Design review of an antibody Fv against the RHS repeat protein of Glaciecola sp. MH2013

Target sequence, possibly a single domain of the protein: MEQYTYDALNRLTSVTDNQGQSTTFEYYAVGNQAHIRYPNGLVSVSTFDSLNRVTSITTLDADDNVLTHYAYDLDATGRRTSLTEHTGRVSSFSYDARRLCQKVTAFIE

Starting Fv, with heavy (H:) and light (L:) chains each numbered sequentially: VH: EVQLVESGGGLMRPGGSLKLSCAASGFTFSQAAMSWVRQTPEKRLEWVAYISDFNGRTYYADTEKGRFTISRDNAKNTLYLQLSSLKIEDTAMYYCVREDYDMLAFAYWGQGTSVTVSS VL: DIKMTQSPSSMYASLGERVTFTCKASQDVSSFLSWFQQRPGKSPKTLIYRASNLEDGVPSRFSGSGSGQDYSLTISSLEYEDMGVYFCLQIYKKPRTFGGGTKLELK

In silico complex, binder last:
């Protein structure tokens, strides 16, 4: 049976499987931020804007070195307008009147 | 408002010990990775030590390994650096810095505390 | 350890001039590079993070570029308040390492 824990704001803080392995979730009260700590030592760090939309995701290895970083730009309606990867790859998204997405990928020079 | 206020610096003889403190406010201290950085009299910046927010791991620059200890007290929102076996080369302004996972940079710098080691 | 080499070590420039500083890493740092300014007698202040992103409150005349091992900081039109020393920093790998700085002085 999986076990779950919650903080005072009723947000999920851990999931423990029937083998005792825990994945933990931490939330930053000032400047919206979340950590996911996996049993194998990897950590995923997500950041959010004031509307709780993801603005970046960073993955750390077991030695706390950065493995990957993704940064998102959003328009006023919350749709992604760009994704910048740690490699310098930038994907841009545009939307027409019917809200269909068009993607253009480029590298930052 | 984020504030980082260092203290505990002073004038020391070689071989001495000193404990630096950094009082933090304006953010959730327990969820921020922190570092100490020093600036030598020649104005070179050197990273000294790092402490993680989520697993307590510490990392040190090679020249300070075994002589310095970084620690934190999350209940007091305070970062520490214990300097031992001080050398003249440790003379520097010591800065407390908050690291940031989105910026991947030193987001905030303190005012610094001065350590002078002379015979 | 990743060595960060900045050039030039110092320069003189006139108000309104476009100035560019360079920073070279001894290995790929995947754009995990920041730039910061230190005015005389002051603590460092971060200007640019992740190679090209401008920190809040930093004037738009500052810009960063580069990838891999080669990075630049540009001031499009120099102002008096821009005098100081500029440093780059990589935080891709531990130990975090700084460049030696570029001192910018008014002609």
């Amino acid at each position: 049976m999986e076990q779950y824990t919650y903080d005072a704001l009723n947000r999920l803080t851990s999931v423990t499987d029937n083998q005792g392995q825990s994945t933990t979730f931490e939330y930053y009260a000032v400047g919206n931020q979340a950590h996911i700590r996996y049993p194998n030592g990897l950590v995923s760090v997500s950041t959010f804007d004031s509307l709780n939309r993801v603005t970046s995701i960073t993955t750390l290895d077991a030695d706390d070195n950065v493995l990957t970083h993704y940064a998102y730009d959003l328009d006023a309606t919350g749709r992604r307008t760009s994704l910048t990867e740690h490699t310098g790859r930038v994907s841009s998204f545009s939307y027409d009147a019917r809200r269909l997405c068009q993607k253009v990928t480029a590298f930052i020079e | 408002e984020v504030q980082l206020v260092e203290s505990g610096g002073g004038l020391m003889r070689p071989g001495g010990s000193l404990k630096l403190s950094c009082a933090a406010s304006g953010f959730t201290f327990s969820q921020a990775a922190m570092s100490w950085v020093r600036q030598t009299p020649e104005k070179r910046l050197e990273w000294v030590a790092y402490i993680s927010d989520f697993n307590g791991r510490t990392y040190y620059a090679d020249t300070e390994k075994g002589r310095f200890t970084i620690s934190r007290d999350n209940a007091k929102n305070t970062l520490y650096l214990q300097l031992s076996s001080l050398k003249i080369e440790d003379t520097a302004m010591y800065y407390c810095v908050r690291e940031d996972y989105d910026m991947l940079a030193f987001a905030y710098w303190g005012q610094g505390t001065s350590v002078t080691v002379s015979s | 350890d990743i060595k960060m080499t900045q050039s030039p070590s110092s320069m003189y420039a006139s108000l309104g001039e476009r100035v560019t500083f360079t920073c070279k890493a001894s290995q790929d740092v995947s754009s995990f590079l920041s730039w910061f300014q230190q005015r005389p007698g002051k603590s460092p202040k971060t200007l640019i993070y992740r190679a090209s992103n401008l920190e809040d409150g930093v004037p738009s005349r500052f810009s960063g570029s580069g990838s891999g091992q080669d990075y630049s900081l540009t001031i499009s039109s120099l102002e008096y308040e821009d005098m100081g020393v500029y440093f780059c920093l990589q935080i891709y790998k531990k130990p975090r390492t700084f460049g030696g700085g570029t001192k910018l002085e008014l002609k």

All structures and binding effects here are computed, not measured.

1. The H:N55T/H:Y101E variant is predicted to bind worse than the starting design. In CDR-H3, H:Tyr101 rests against target Val45 and Leu60, while H:Asn55 in CDR-H2 only grazes target Arg37. The variant cannot be placed reliably, but a charged glutamate seems a poor match for those hydrophobic strand residues. The start remains the incumbent.

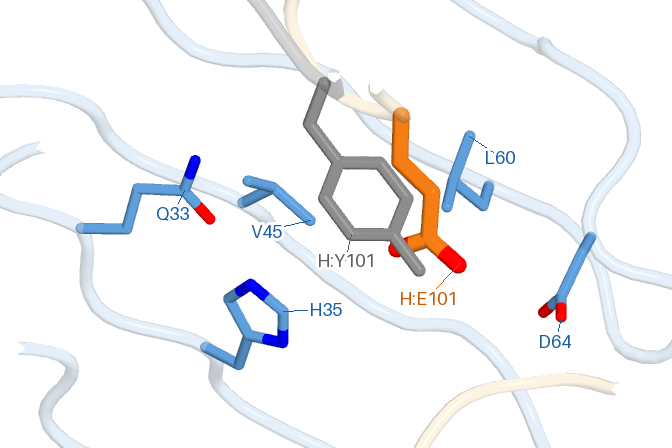
H:Y101E is shown near target His35, Val45 and Leu60, with the old side chain gray, the new one orange and target residues blue. In every panel, a dashed line is a polar contact in that particular model; the text follows the consensus of the predictions, so the two can differ.

2. Variant H:F27L/H:Y101G shows a predicted loss in affinity and is dropped. H:Phe27 in CDR-H1 has no lasting target contact, and glycine removes the ring that covers target Val45 and Leu60. Again no dependable pose emerges, which casts suspicion on the shared loss of H:Tyr101.

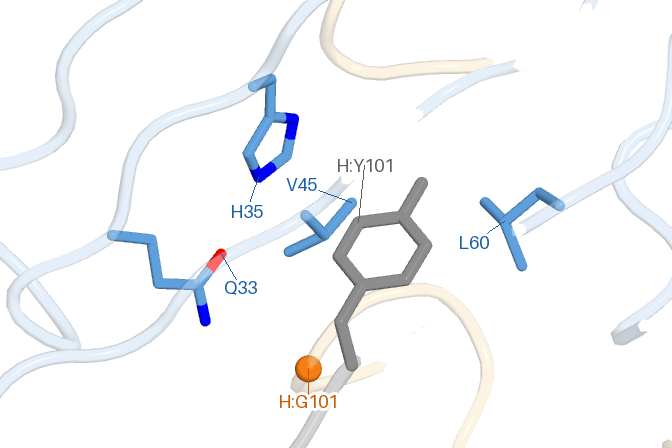
H:Y101G is shown with target Gln33, His35, Val45 and Leu60.

3. For H:S30Y/L:S31N, the computed effect on binding is favorable. H:Ser30 in CDR-H1 makes no consistent contact, whereas tyrosine reaches target loop residue Tyr28, a plausible aromatic pairing. The CDR-L1 replacement gives up a faint touch on target His86. The pose also moves, with target His69 trading H:Leu104 and L:Phe32 for H:Asp102, so the new ring cannot take sole credit. This variant becomes the incumbent.

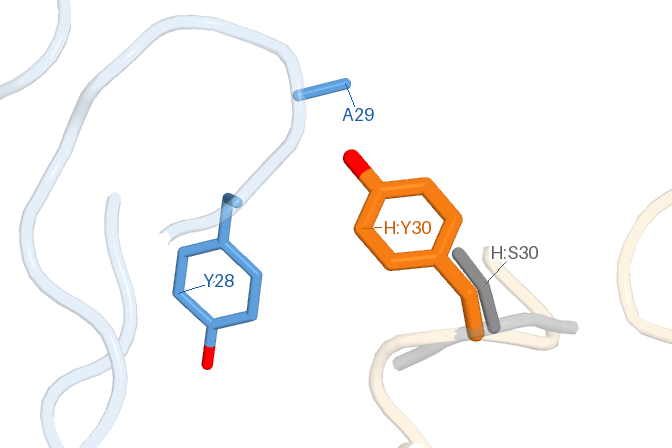
H:S30Y is shown with target Tyr28 and Ala29, the old binder laid onto the new pose.

4. The H:R57Y/L:S30E variant's predicted grip is looser than before, and the incumbent stays. H:Arg57 in CDR-H2 forms a salt bridge with target Asp64, although it also lies near the like charge of target Arg37. L:Ser30 has no regular partner. The variant's placement is uncertain, but tyrosine cannot supply that salt bridge.

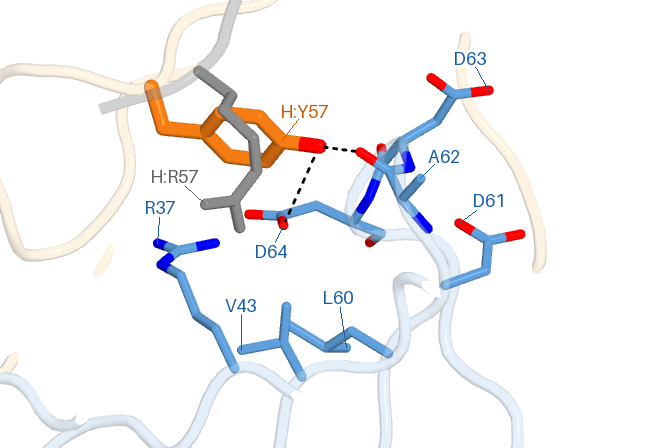
H:R57Y is shown with target Arg37, Val43 and the stretch from Leu60 to Asp64.

5. The H:Y50D/H:S52V variant is predicted to bind far worse and is discarded. In CDR-H2, H:Tyr50 lies against target Asp64 and H:Ser52 brushes it. No trustworthy pose is found, but the pair would confront that carboxylate with another negative charge and a nonpolar group, and either could be costly.

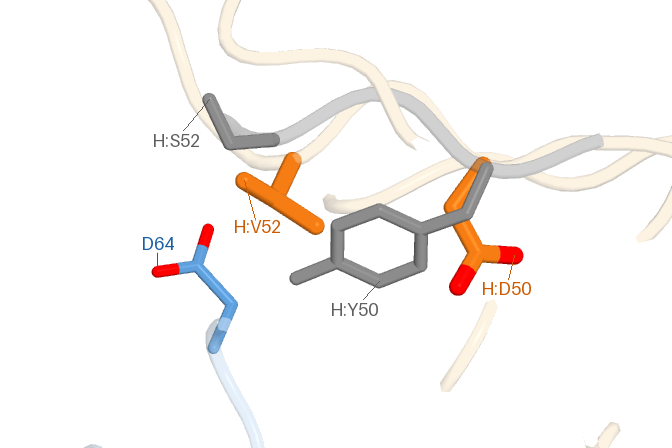
H:Y50D/H:S52V is shown with target Asp64, the variant laid onto the earlier design's pose.

6. Variant L:F32W/L:K93R shows essentially no change in predicted affinity. Tryptophan in CDR-L1 keeps phenylalanine's contact with target Val66 and extends to Leu67. Arginine in CDR-L3, like lysine, only skims target Asp61 and Asn65. The larger ring appears tolerated without being useful, and neither replacement is kept.

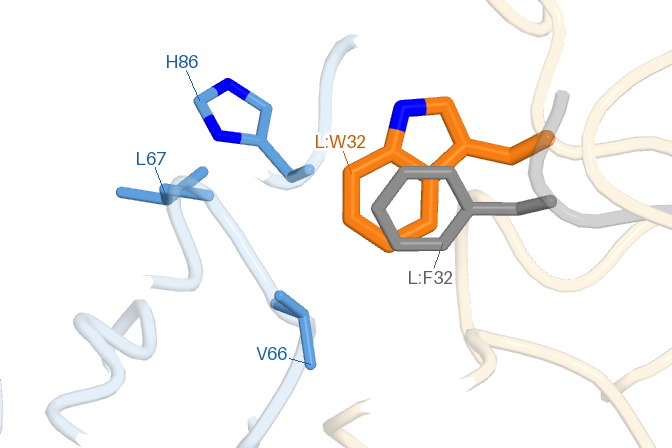
L:F32W is shown with target Val66, Leu67 and His86.

7. For H:R57M/H:D102Y/L:R50K, the computed effect is unfavorable. Methionine gives up the salt bridge to target Asp64, and H:Tyr50 loses its contact there too. Meanwhile H:Tyr102 spreads over target Thr55, Ser56 and Ala71 and hydrogen-bonds to Asp73, and L:Lys50 in CDR-L2 bonds to target His69. These additions may not make up for the weaker hold on Asp64. The incumbent stands.

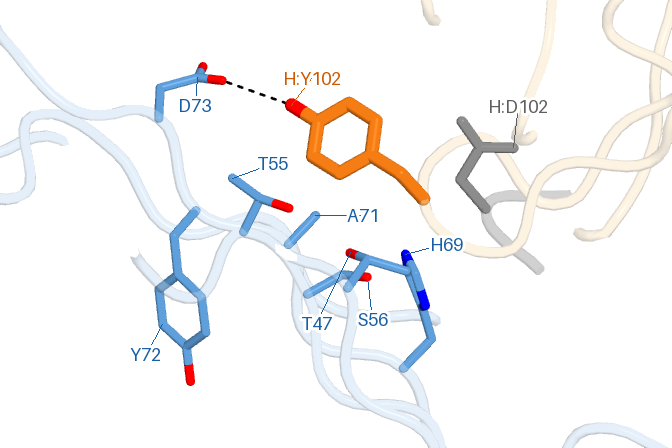
H:D102Y is shown with target Thr55, Ser56, His69, Ala71 and Asp73.

8. The H:Y59H/L:R96Y variant's modelled grip is about as tight as before. Histidine in CDR-H2 preserves tyrosine's contact with target Asp63 and Asp64 and adds hydrogen bonds to both. However, L:Tyr96 loses arginine's slight touch on target Asn65, and H:Phe54 leaves target His35. The gains and losses may cancel, and the incumbent is unchanged.

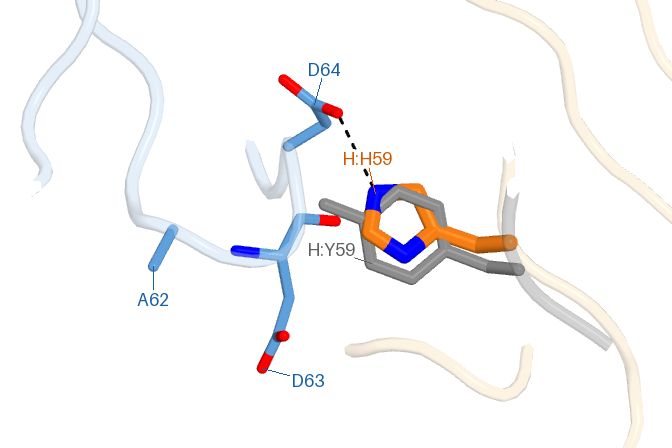
H:Y59H is shown with target Ala62, Asp63 and Asp64.

9. The H:D53I/H:Y101N/L:R96I variant is predicted to bind worse and is set aside. Isoleucine cannot make H:Asp53's hydrogen bond to target His35, and asparagine offers less surface than H:Tyr101 to target Val45, Thr58 and Leu60. L:Arg96 is only marginally involved. With no reliable pose, either heavy-chain loss is a plausible cause.

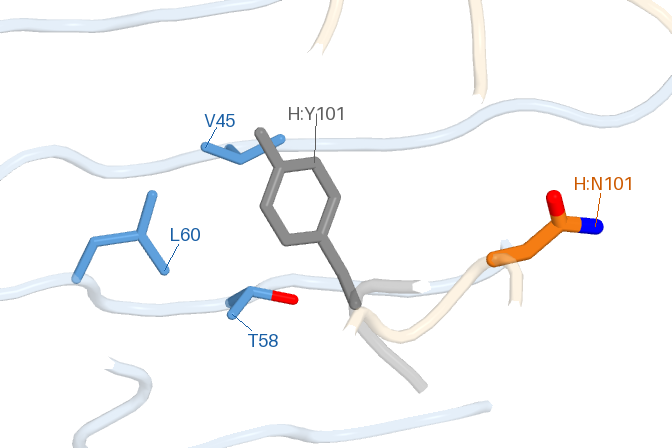
H:Y101N is shown with target Val45, Thr58 and Leu60, the variant laid onto the earlier design's pose.

10. Variant H:R57Y/L:K94N/L:R96L shows a large predicted loss in affinity and is not kept. Besides the salt bridge from H:Arg57, it removes L:Lys94, the CDR-L3 side chain that hydrogen-bonds to the backbone of target Asp63 and Asp64. The pose is unresolved, but stripping positive charge from around this acidic loop is a likely explanation.

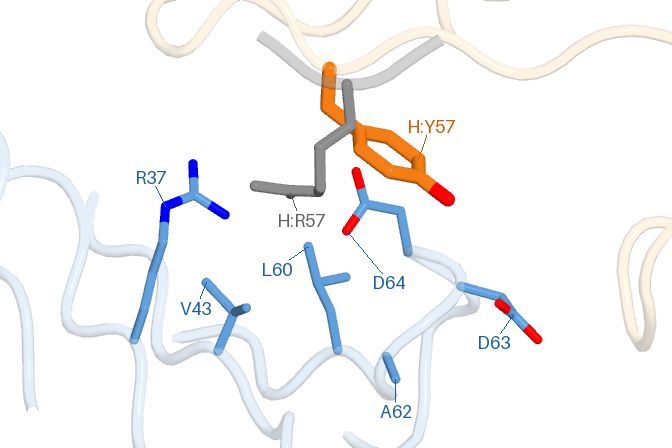
H:R57Y is shown with target Arg37, Asp63 and Asp64, the variant laid onto the earlier design's pose.

11. For H:N55R/L:F32L/L:Y92Q, the predicted effect is favorable. Where H:Asn55 has no stable contact, arginine lies along target His35 and Val43 and forms a salt bridge with Asp64, despite the nearby Arg37. L:Leu32 keeps target Val66 and adds His86, while L:Gln92 stays peripheral. As the pose shifts, H:Tyr30 and H:Arg57 bond to the backbone of target Ala29 and Ala62 respectively, and H:Tyr101 leaves target Leu60. The added salt bridge plausibly helps, though it is not tested alone. This variant becomes the incumbent.

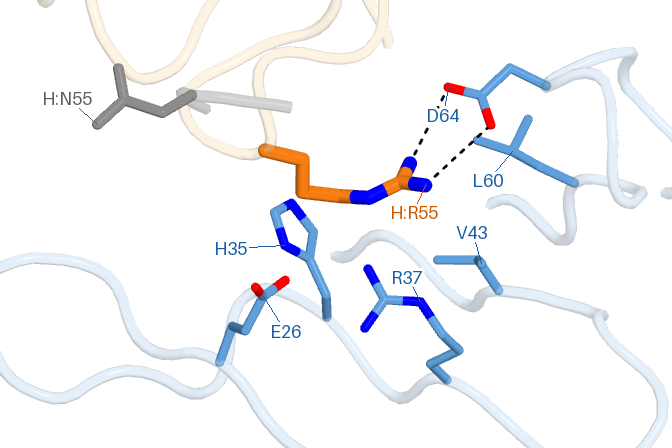
H:N55R is shown with target His35, Arg37, Val43 and Asp64.

12. The H:D102G/H:L104K/L:K93R variant's computed grip is looser than before. Glycine loses H:Asp102's backbone hydrogen bond to target His69, and lysine loses H:Leu104's contact with target Val66 and His69. L:Arg93 meets target Asn65 just as lysine does. The pose shifts and H:Arg55 leaves target His35 and Val43. A more flexible CDR-H3 with a charge in place of leucine may seat poorly. The incumbent stays.

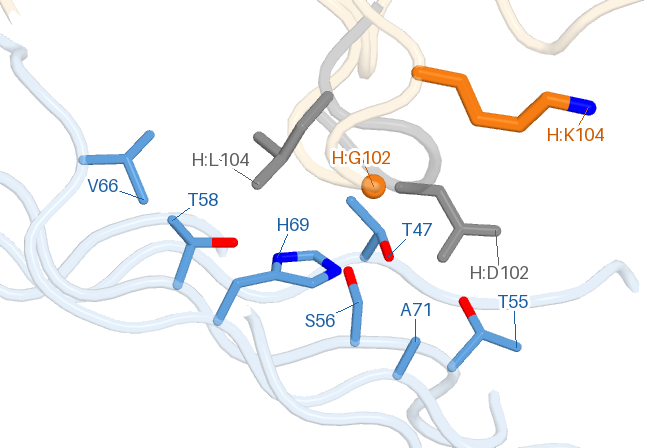
H:D102G/H:L104K is shown with target Thr47, Ser56, Val66 and His69.

13. The H:F54Y/H:Y59L/L:S30N variant is expected to bind far worse and is dropped. In CDR-H2, H:Tyr54 retains phenylalanine's contacts with target Glu26, Tyr28, Ala34 and His35 and adds a hydrogen bond to His35. H:Leu59 keeps target Asp63 but not Asp64, and L:Asn30 remains marginal. H:Tyr30 loses its bond to target Ala29. These modest changes do not explain so large a drop.

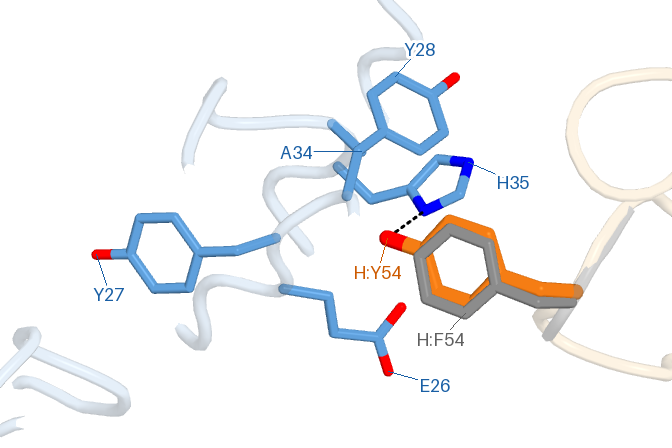
H:F54Y is shown with target Glu26, Tyr28, Ala34 and His35.

14. Variant H:Q31P/H:Y50F/H:R55E shows a loss in modelled affinity, leaving the incumbent in place. Proline abandons H:Gln31's contact with target Tyr28, and H:Phe50, like tyrosine, only grazes target Asp64. H:Glu55 pairs with target Arg37, but it sits near the like charge of Glu26 and forfeits arginine's contacts with His35, Val43 and Asp64. Pairing with Asp64 may therefore be worth more than pairing with Arg37.

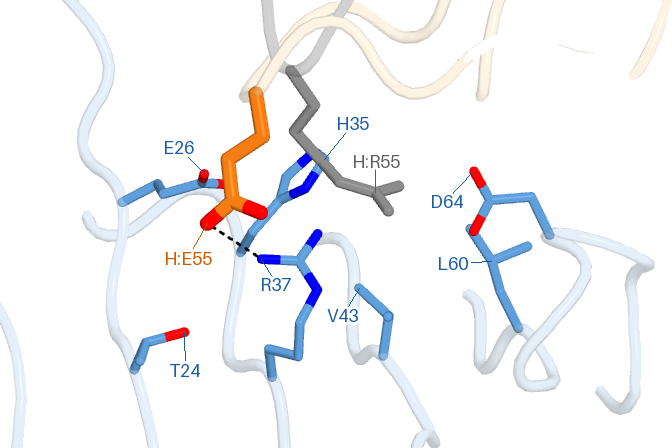
H:R55E is shown with target Glu26, His35, Arg37, Val43 and Asp64.

15. For H:L104W/L:N31L/L:Q92H, the computed effect is strongly unfavorable. Tryptophan fails to keep H:Leu104's contacts with target Val66 and His69, perhaps because it is too bulky. L:Leu31 loses the hydrogen bond that asparagine makes in the incumbent to the backbone of target Thr87, and L:His92 stays at the fringe. The binder moves, breaking the salt bridge between H:Arg55 and target Asp64. Nothing is carried forward.

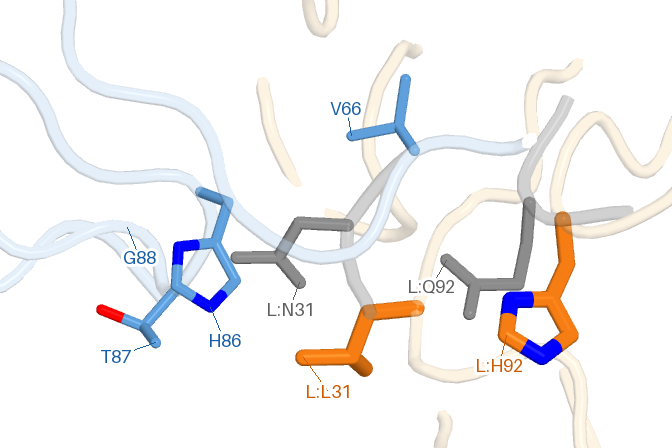
L:N31L/L:Q92H is shown with target Val66, His86, Thr87 and Gly88.

16. The H:Q31E/H:R57K/H:D102S variant's predicted grip is tighter than before. H:Glu31 still meets target Tyr28, and H:Ser102 keeps the backbone hydrogen bond to target His69. H:Lys57 retains the bond to target Ala62 and lies against Asp64, though without arginine's salt bridge. H:Tyr50 regains contact with Asp64 as H:Tyr59 loses it. The contacts give no clear reason for the gain. This variant becomes the incumbent.

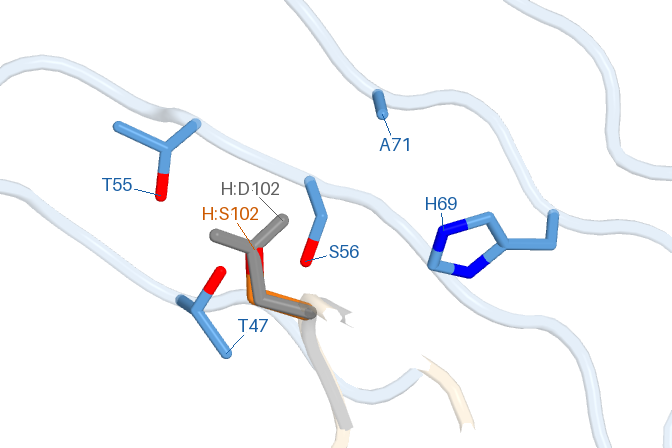
H:D102S is shown with target Thr47, Thr55, Ser56, His69 and Ala71.

The best design is the variant from step 16. It carries H:S30Y/H:Q31E/H:N55R/H:R57K/H:D102S and L:S31N/L:F32L/L:Y92Q, has a confidently modelled interface, and is predicted to bind far better than the start.

Final sequence: VH: EVQLVESGGGLMRPGGSLKLSCAASGFTFYEAAMSWVRQTPEKRLEWVAYISDFRGKTYYADTEKGRFTISRDNAKNTLYLQLSSLKIEDTAMYYCVREDYSMLAFAYWGQGTSVTVSS VL: DIKMTQSPSSMYASLGERVTFTCKASQDVSNLLSWFQQRPGKSPKTLIYRASNLEDGVPSRFSGSGSGQDYSLTISSLEYEDMGVYFCLQIQKKPRTFGGGTKLELK

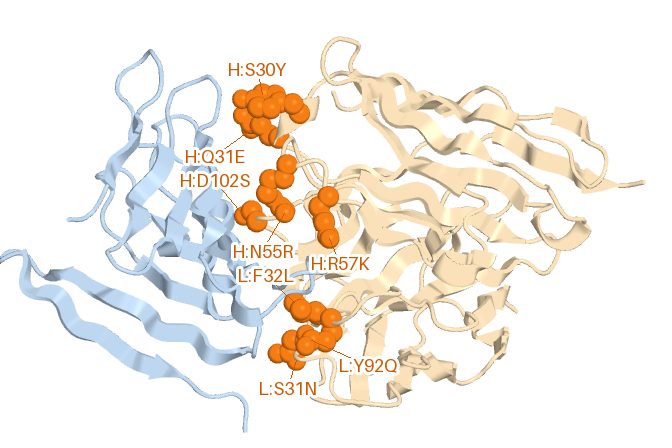
The whole final complex is shown with the target pale blue, the binder pale orange and the side chains that differ from the start as orange spheres.

Every step combines replacements, so the preferences at single positions are inferences. Above all, the predictions favor surrounding the target loop from Ala62 to Asn65 with positive charges and hydrogen-bond donors. H:Arg55 pairs with target Asp64, H:Tyr50 bonds to it, H:Lys57 and L:Lys94 bind the loop's backbone, and a ring at H:59 covers target Asp63. Arginine or lysine serves at H:57, whereas every variant with a neutral residue there, or an acid at H:50 or H:55, is predicted to bind worse.

Around target Tyr28 and His35, the predictions favor the aromatic rings of H:Tyr30 and H:Phe54, with H:Asp53 as a hydrogen-bond partner for His35. Target Val45 appears to want H:Tyr101, since no variant with a small or charged substitute yields a dependable pose. Near target Val66, His69 and His86, leucines at H:104 and L:32 fit well, along with a small polar residue at H:102 and L:Asn31 reaching the backbone of target Thr87.

The models argue against lysine or tryptophan at H:104, glycine or tyrosine at H:102, and removing positive charge beside the acidic loop. Added contacts alone are a poor guide, since several variants gain them with no predicted benefit.